The site on this DUF192 domain-containing protein from Pseudomonadota is made mostly of loops, where hydrophobic side chains lie among charged groups and exposed backbone. A binder has to cover the greasy parts while finding partners for the polar atoms it takes out of water.

Target sequence: MFQRLAALLLLSASFVMPTHAQQQQQQPQTDLARTQLSVGLYKIDTQIAQTPQQREIGLMFRKNMPQAEGMIFVFEQPATQCFWMRNTLLPLTAAFVADDGRIVNLVDMQPLTENSHCSEEPVRYVLEMNQGWFAKKNIKKGAKLGGELFSAAKR

Starting nanobody, numbered sequentially like the target: EVQLVESGGGVVQPGGSLRLSCAASGFTLEDVFVYWYRQAAGIERELIASIKEDEDIDYVDSVKGRFTISRDNSENTMYLQMNSLRAEDTGLYYCATIYLEDGEIGQVWGQGTLVTVSS

Predicted starting complex, target first:
């Protein structure tokens, strides 16, 4: 007669939590709401970063992004906004955008650099695109973005 | 400890060549983005070359055809071969990347290696 004693091993669960945390560098935020913007004849599919946490992460760790896609950062009120490229792999251009969709200024930003790039006026929006997209489309300071966000900001 | 260490800088005449090395320790260079920057005195760092995780390579126009970035995974080292050096290539050269170690995500920079191009 064979008795199988099932020894109940207490599994030390203390190592499970660090395993999930170790995946953070490979985890860009990808589940943000999207909206379409326009400038002239061009359409841009953007993810919306509107909470403090969403804005802090931004495009960090993003390994690729289609040329006609970007991220729009939405702030609760206009202010001088300053952006950097900590943990950001893609070369980007930031467009600082007023409430009515007017591009105030554009800055090219280099991967992994932590120097600040700031708006020339108070702005509510910052649009990040792959570096070169605005230049190739001949979109400059003073161009006006369209989209539902800019209509809502008037309220 | 996560480190990048550049070496191979020095003084060279115009038209000369140097090979820079960037040795990684505490993480693996395979499957990560790697970058070379340079910084001339009084100027912000300039990205000059990169390798993406899929081995896609990019250069700024001022170094295309003269510089070659490469990676040797067996030595956990990346290289910058610099040919046809010019006076404007003088500067401090840095390598940089993003790493994951013990559940922490961060970026790491080397301390830099000086390249001087002078007659």
């Amino acid at each position: 007669m064979f008795q199988r004693l099932a020894a109940l091993l207490l599994l030390s669960a203390s190592f499970v939590m660090p395993t999930h945390a170790q995946q953070q560098q490979q985890q860009p935020q990808t589940d943000l709401a999207r909206t379409q913007l326009s400038v002239g004849l061009y359409k841009i599919d953007t993810q919306i970063a509107q909470t403090p946490q969403q804005r802090e992460i931004g495009l960090m760790f993003r390994k690729n992004m289609p040329q006609a896609e970007g991220m729009i950062f939405v702030f609760e009120q206009p202010a001088t906004q300053c952006f950097w490229m900590r943990n950001t792999l893609l070369p980007l251009t930031a467009a600082f955008v007023a409430d009515d969709g007017r591009i105030v200024n554009l800055v090219d930003m280099q991967p992994l650099t932590e120097n600040s790039h700031c708006s020339e006026e108070p702005v509510r929006y910052v649009l990040e695109m792959n570096q070169g997209w605005f230049a190739k489309k001949n979109i400059k300071k003073g161009a006006k973005l369209g989209g539902e966000l800019f209509s809502a900001a008037k309220r | 400890e996560v480190q990048l260490v550049e070496s191979g800088g020095g003084v060279v005449q115009p038209g000369g060549s140097l090979r820079l090395s960037c040795a990684a320790s505490g993480f693996t260079l395979e499957d990560v983005f790697v970058y070379w920057y340079r910084q001339a005195a009084g100027i912000e760092r300039e990205l000059i070359a990169s390798i993406k995780e899929d081995e896609d390579i990019d250069y700024v126009d001022s170094v295309k055809g003269r510089f070659t970035i490469s990676r040797d995974n067996s030595e956990n080292t990346m290289y910058l071969q610099m040919n046809s050096l010019r006076a404007e290539d003088t500067g401090l050269y840095y390598c940089a990347t993003i790493y994951l170690e013990d559940g922490e995500i961060g970026q790491v920079w080397g301390q830099g290696t000086l390249v001087t191009v002078s007659s």

All structures and outcomes here are computed rather than measured, with changes in binding reflecting how a predictive model rates each interface.

## Variant 1: Y35M

The binder's Y35, in CDR1, hydrogen-bonds to the backbone of target L89 and lies against L89, P111 and L112. With methionine there, predicted binding is far weaker, and no reliable pose emerges. Methionine probably cannot replace either the flat ring or its hydroxyl.

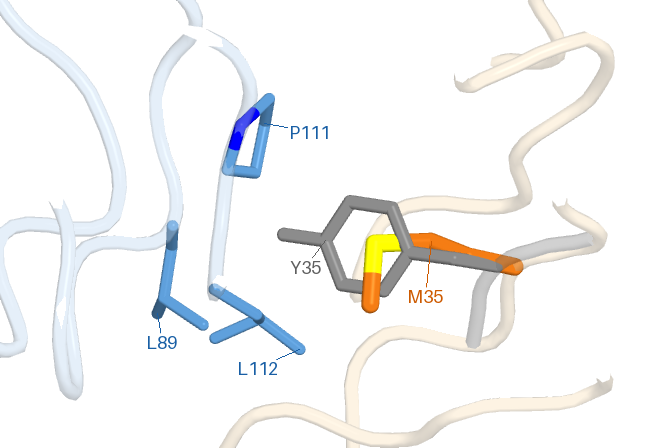
Y35M laid onto the earlier pose, with the old side chain gray, the new one orange, and target L89, P111 and L112 blue. Each close-up shows one of several predicted models, with close polar atoms joined by dashes; only those that persist from model to model count as bonds in the text.

## Variant 2: I105L

In CDR3, I105 touches target Q24 and F61. Its isomer leucine scores far below the starting design. The binder's placement becomes uncertain, suggesting that shape matters here as well as hydrophobicity.

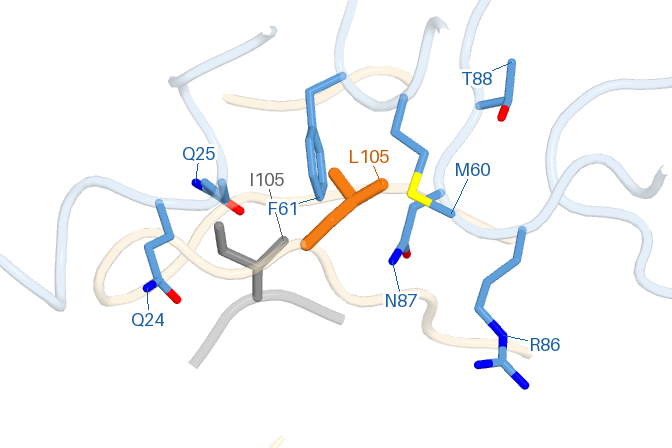
I105L laid onto the earlier pose, near target Q24, F61 and N87.

## Variant 3: I98F

This edit puts phenylalanine in place of I98, a CDR3 residue nestled among target F61, N87, L89 and L112. Predicted affinity falls sharply. The complex has no dependable arrangement, perhaps because the ring is too bulky for that space.

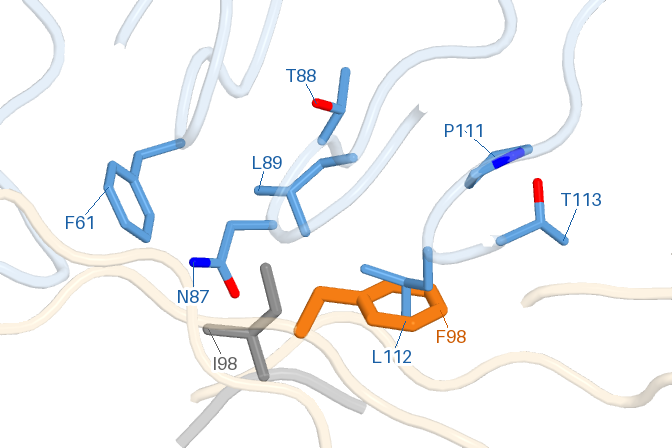
I98F laid onto the earlier pose, among target F61, N87, L89 and L112.

## Variant 4: Y99L

Y99, also in CDR3, has no consistent contact with the target. Changing it to leucine is predicted to weaken binding, and leaves the pose in doubt. Contacts do not explain this, though the tyrosine may support the shape of its own loop.

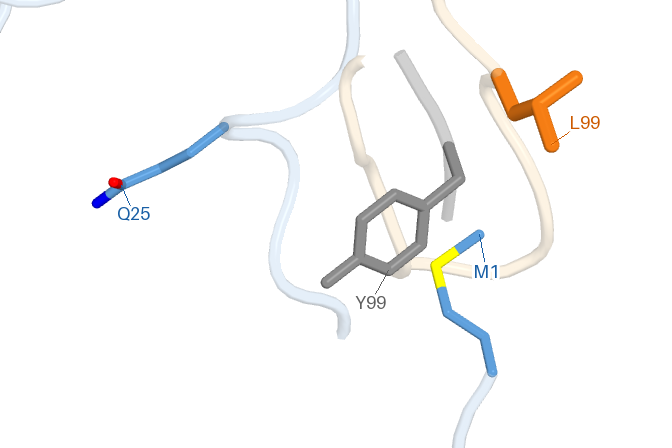
Y99L, shown with target M1 and Q25.

## Variant 5: Q107R

Arginine replaces Q107 of CDR3, which hydrogen-bonds to target E114 and the backbone of N87 and L112, and also rests against L112. The result is a much poorer predicted binder, with no trustworthy pose. Although arginine could in principle pair with E114, it probably cannot reproduce the hydrogen bonds of a compact amide that both donates and accepts.

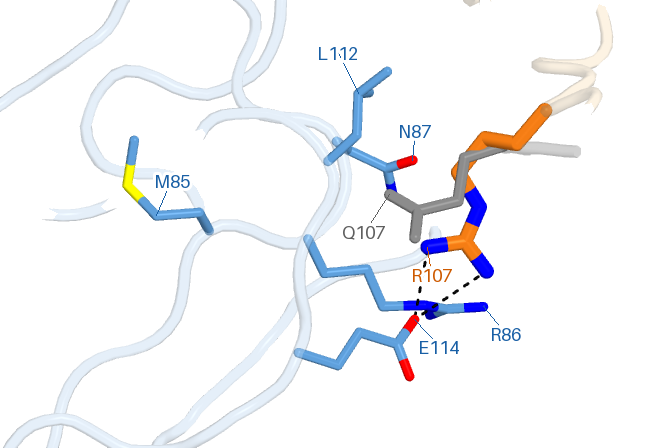
Q107R, shown with target N87, L112 and E114.

## Variant 6: Y35R

Here arginine takes the place of the CDR1 tyrosine that meets target L89, P111 and L112. The variant scores far below the starting design and cannot be placed with confidence. Taken with Y35M, this suggests that a flexible chain, charged or not, is a poor substitute for a rigid ring carrying a hydroxyl.

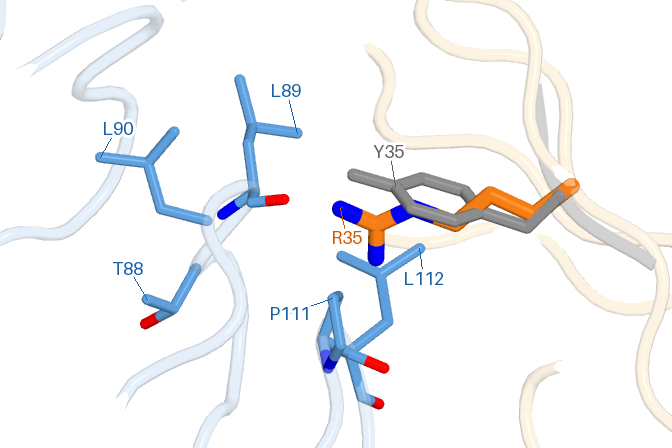
Y35R laid onto the earlier pose, beside target L89, P111 and L112.

## Variant 7: Y99W

The binder's Y99, without a regular partner on the target, becomes the larger tryptophan. Predicted binding is much weaker, and the docking is uncertain. Again the contacts offer no explanation, but the loop may need tyrosine's particular size and shape.

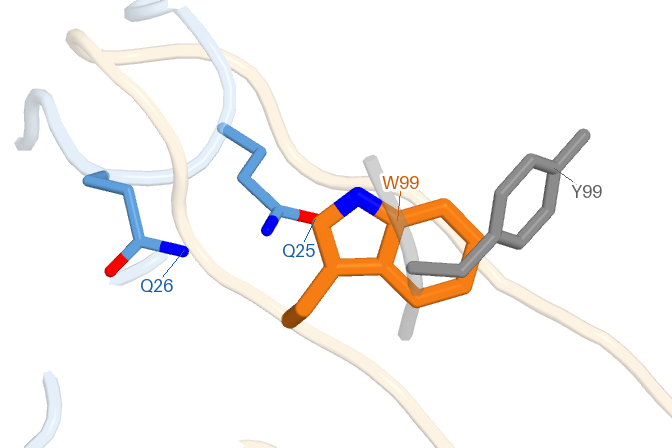
Y99W laid onto the earlier pose, with target Q25 and Q26.

## Variant 8: F33W

F33 in CDR1 lies against target K63 and L89. Tryptophan leaves predicted affinity essentially unchanged, and the edit is not kept. The new ring touches the same residues, while binder E53 loses its packing against K63. There seems to be room for a larger aromatic, but no net benefit.

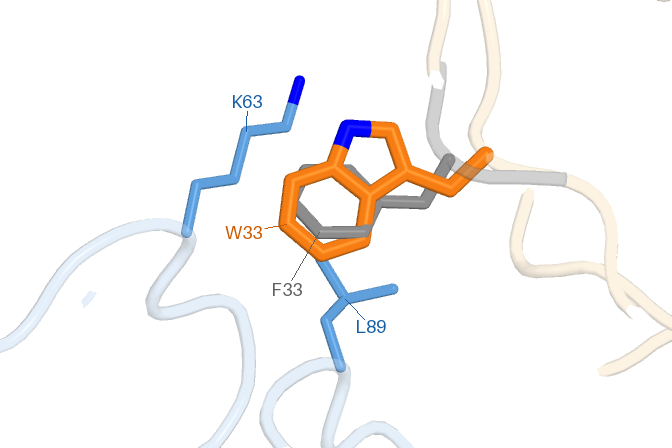
F33W, shown with target K63 and L89.

## Variant 9: E53D

E53 in CDR2 packs against target K63 and forms a salt bridge with it. Shortening it to aspartate is predicted to weaken binding greatly. No clear pose results; the charge is preserved, so the likely problem is reach.

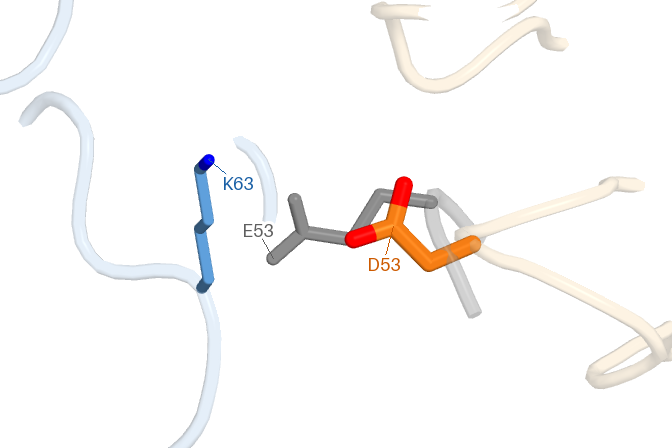
E53D laid onto the earlier pose, beside target K63.

## Variant 10: Q107T

Threonine replaces the CDR3 glutamine that links target N87, L112 and E114. Predicted affinity falls steeply, and the binding geometry is unresolved. A short, branched side chain probably cannot span those partners.

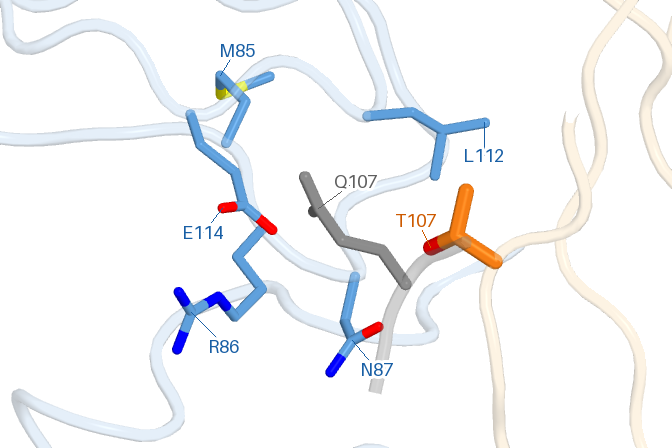
Q107T, shown with target N87, L112 and E114.

## Variant 11: I105Y

The CDR3 isoleucine beside target Q24 and F61 becomes tyrosine. This variant scores far above the starting design and becomes the best design so far. Y105 lies against target Q27 and F61, while the binder's framework residue W109 gains a hydrogen bond to the backbone of target L112 and a contact with T113. The ring may cover F61 better than isoleucine or leucine can, helping the neighbouring interface settle.

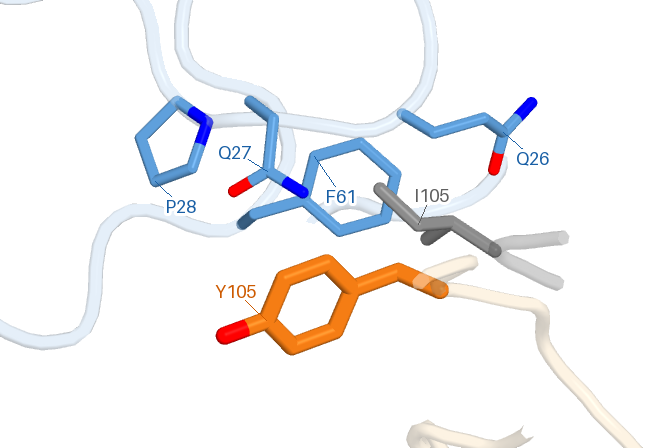
I105Y with the old binder laid onto the new pose, near target Q26, Q27, P28 and F61.

## Variant 12: E53D with Y105

With Y105 carried forward, aspartate is tried in place of the glutamate that pairs with target K63. Predicted binding is far weaker than for the best design so far, and the pose is unreliable. The tyrosine apparently cannot compensate for the shorter acid.

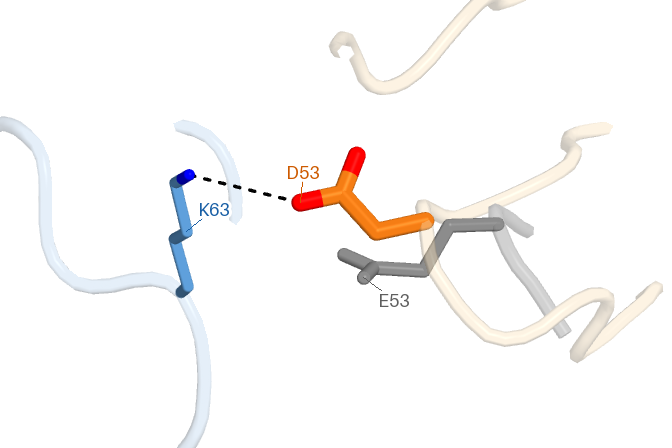
E53D, shown with target K63.

## Variant 13: G103P

G103 in CDR3 hydrogen-bonds through its backbone to target Q27. Proline makes a poorer predicted binder and is not kept. It touches target Q22 and Q26 instead, and binder Y35, L47 and L100 gain packing against target L89, P111 and F61, respectively. However, Y105 loses target F61, Q107 loses its bond to target E114, and W109 loses its bond to the target backbone. Proline restricts the backbone and lacks an amide hydrogen, so it may reshape the loop at the expense of more valuable contacts.

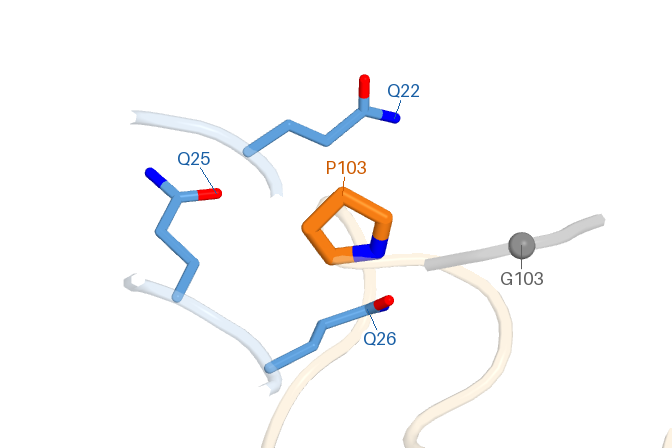
G103P with the old binder laid onto the new pose, near target Q22, Q25 and Q26.

## Variant 14: I98L

Leucine replaces the CDR3 isoleucine that contacts target F61, N87, L89 and L112. Predicted affinity rises, making this the best design so far. L98 keeps F61, N87 and L89 but gives up L112. Elsewhere, binder Y35 and Y105 gain packing against target L89 and Q26, respectively, and Q107 loses contact with target R86. Moving the branch point probably improves the fit without adding phenylalanine's bulk.

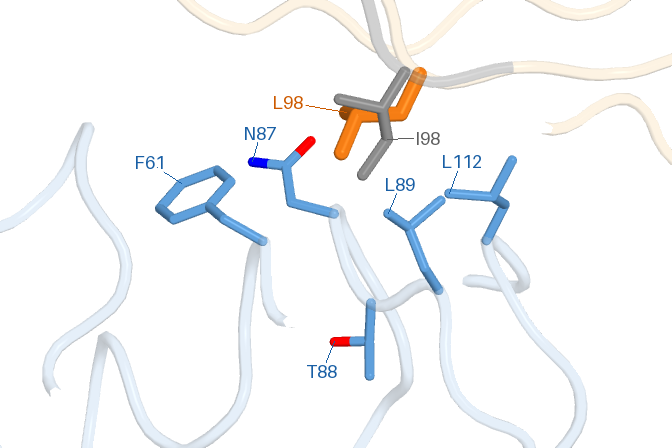
I98L, shown with target F61, N87, L89 and L112.

## Variant 15: E53D with L98 and Y105

In the design carrying both L98 and Y105, the glutamate salt-bridged to target K63 becomes aspartate. The variant scores below the best design so far, so E53 stays. D53 makes no lasting contact with the target, which supports the idea that the acid needs glutamate's length.

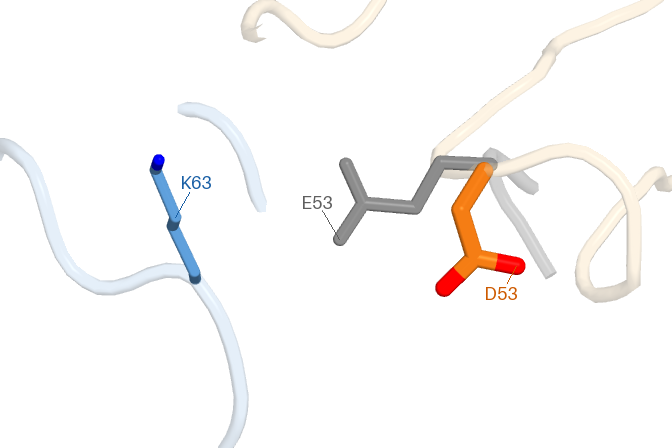
E53D, drawn alongside target K63.

## Variant 16: Y105F

This edit removes the hydroxyl from binder Y105, which rests against target Q26 and F61. It is predicted to weaken binding and is not kept. F105 retains both contacts and adds target N87, while binder G103 gains a backbone hydrogen bond to target Q26 and Q107 regains target R86. These contacts do not explain the decline. The hydroxyl may simply suit the polar, glutamine-rich surroundings.

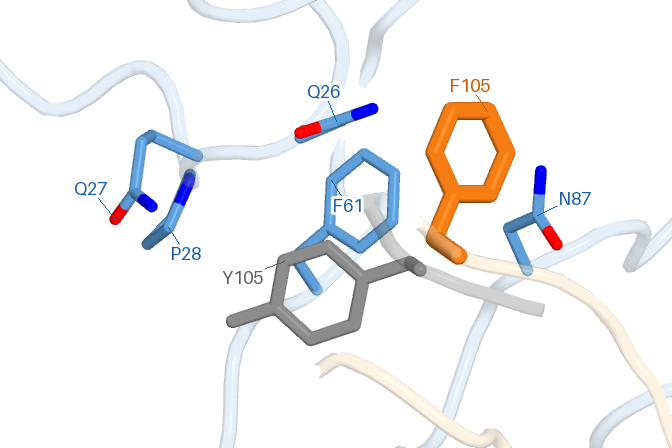
Y105F, shown with target Q26, F61 and N87.

## What the predictions favor

The best design overall carries I98L and I105Y, and its predicted binding is far stronger than that of the starting design, with a confidently modelled interface.

Final sequence: EVQLVESGGGVVQPGGSLRLSCAASGFTLEDVFVYWYRQAAGIERELIASIKEDEDIDYVDSVKGRFTISRDNSENTMYLQMNSLRAEDTGLYYCATLYLEDGEYGQVWGQGTLVTVSS

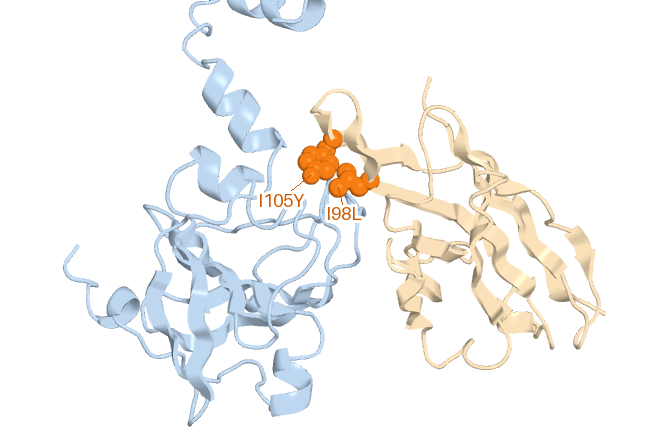
The whole final complex, with the target pale blue, the binder pale orange, and the side chains changed by I98L and I105Y as orange spheres.

Around target F61 and L89, the predictions favor closely fitted hydrophobic side chains. Binder position 98 does best with leucine and poorly with phenylalanine. Position 105 prefers tyrosine to phenylalanine, isoleucine or leucine, while position 33 accepts either phenylalanine or tryptophan.

The polar contacts favor side chains of the proper reach: tyrosine at 35 for the backbone of target L89, glutamate at 53 for K63, and glutamine at 107 for N87, L112 and E114. The binder's framework residues Y37, E44 and W109 add modelled hydrogen bonds along the target loop from P111 to N115, although no variant tests them.

The predictions argue against shortening the acid at 53, putting flexible chains at 35, or exchanging the amide at 107 for arginine or threonine. They also favor keeping Y99 and G103, which may maintain the shape of CDR3.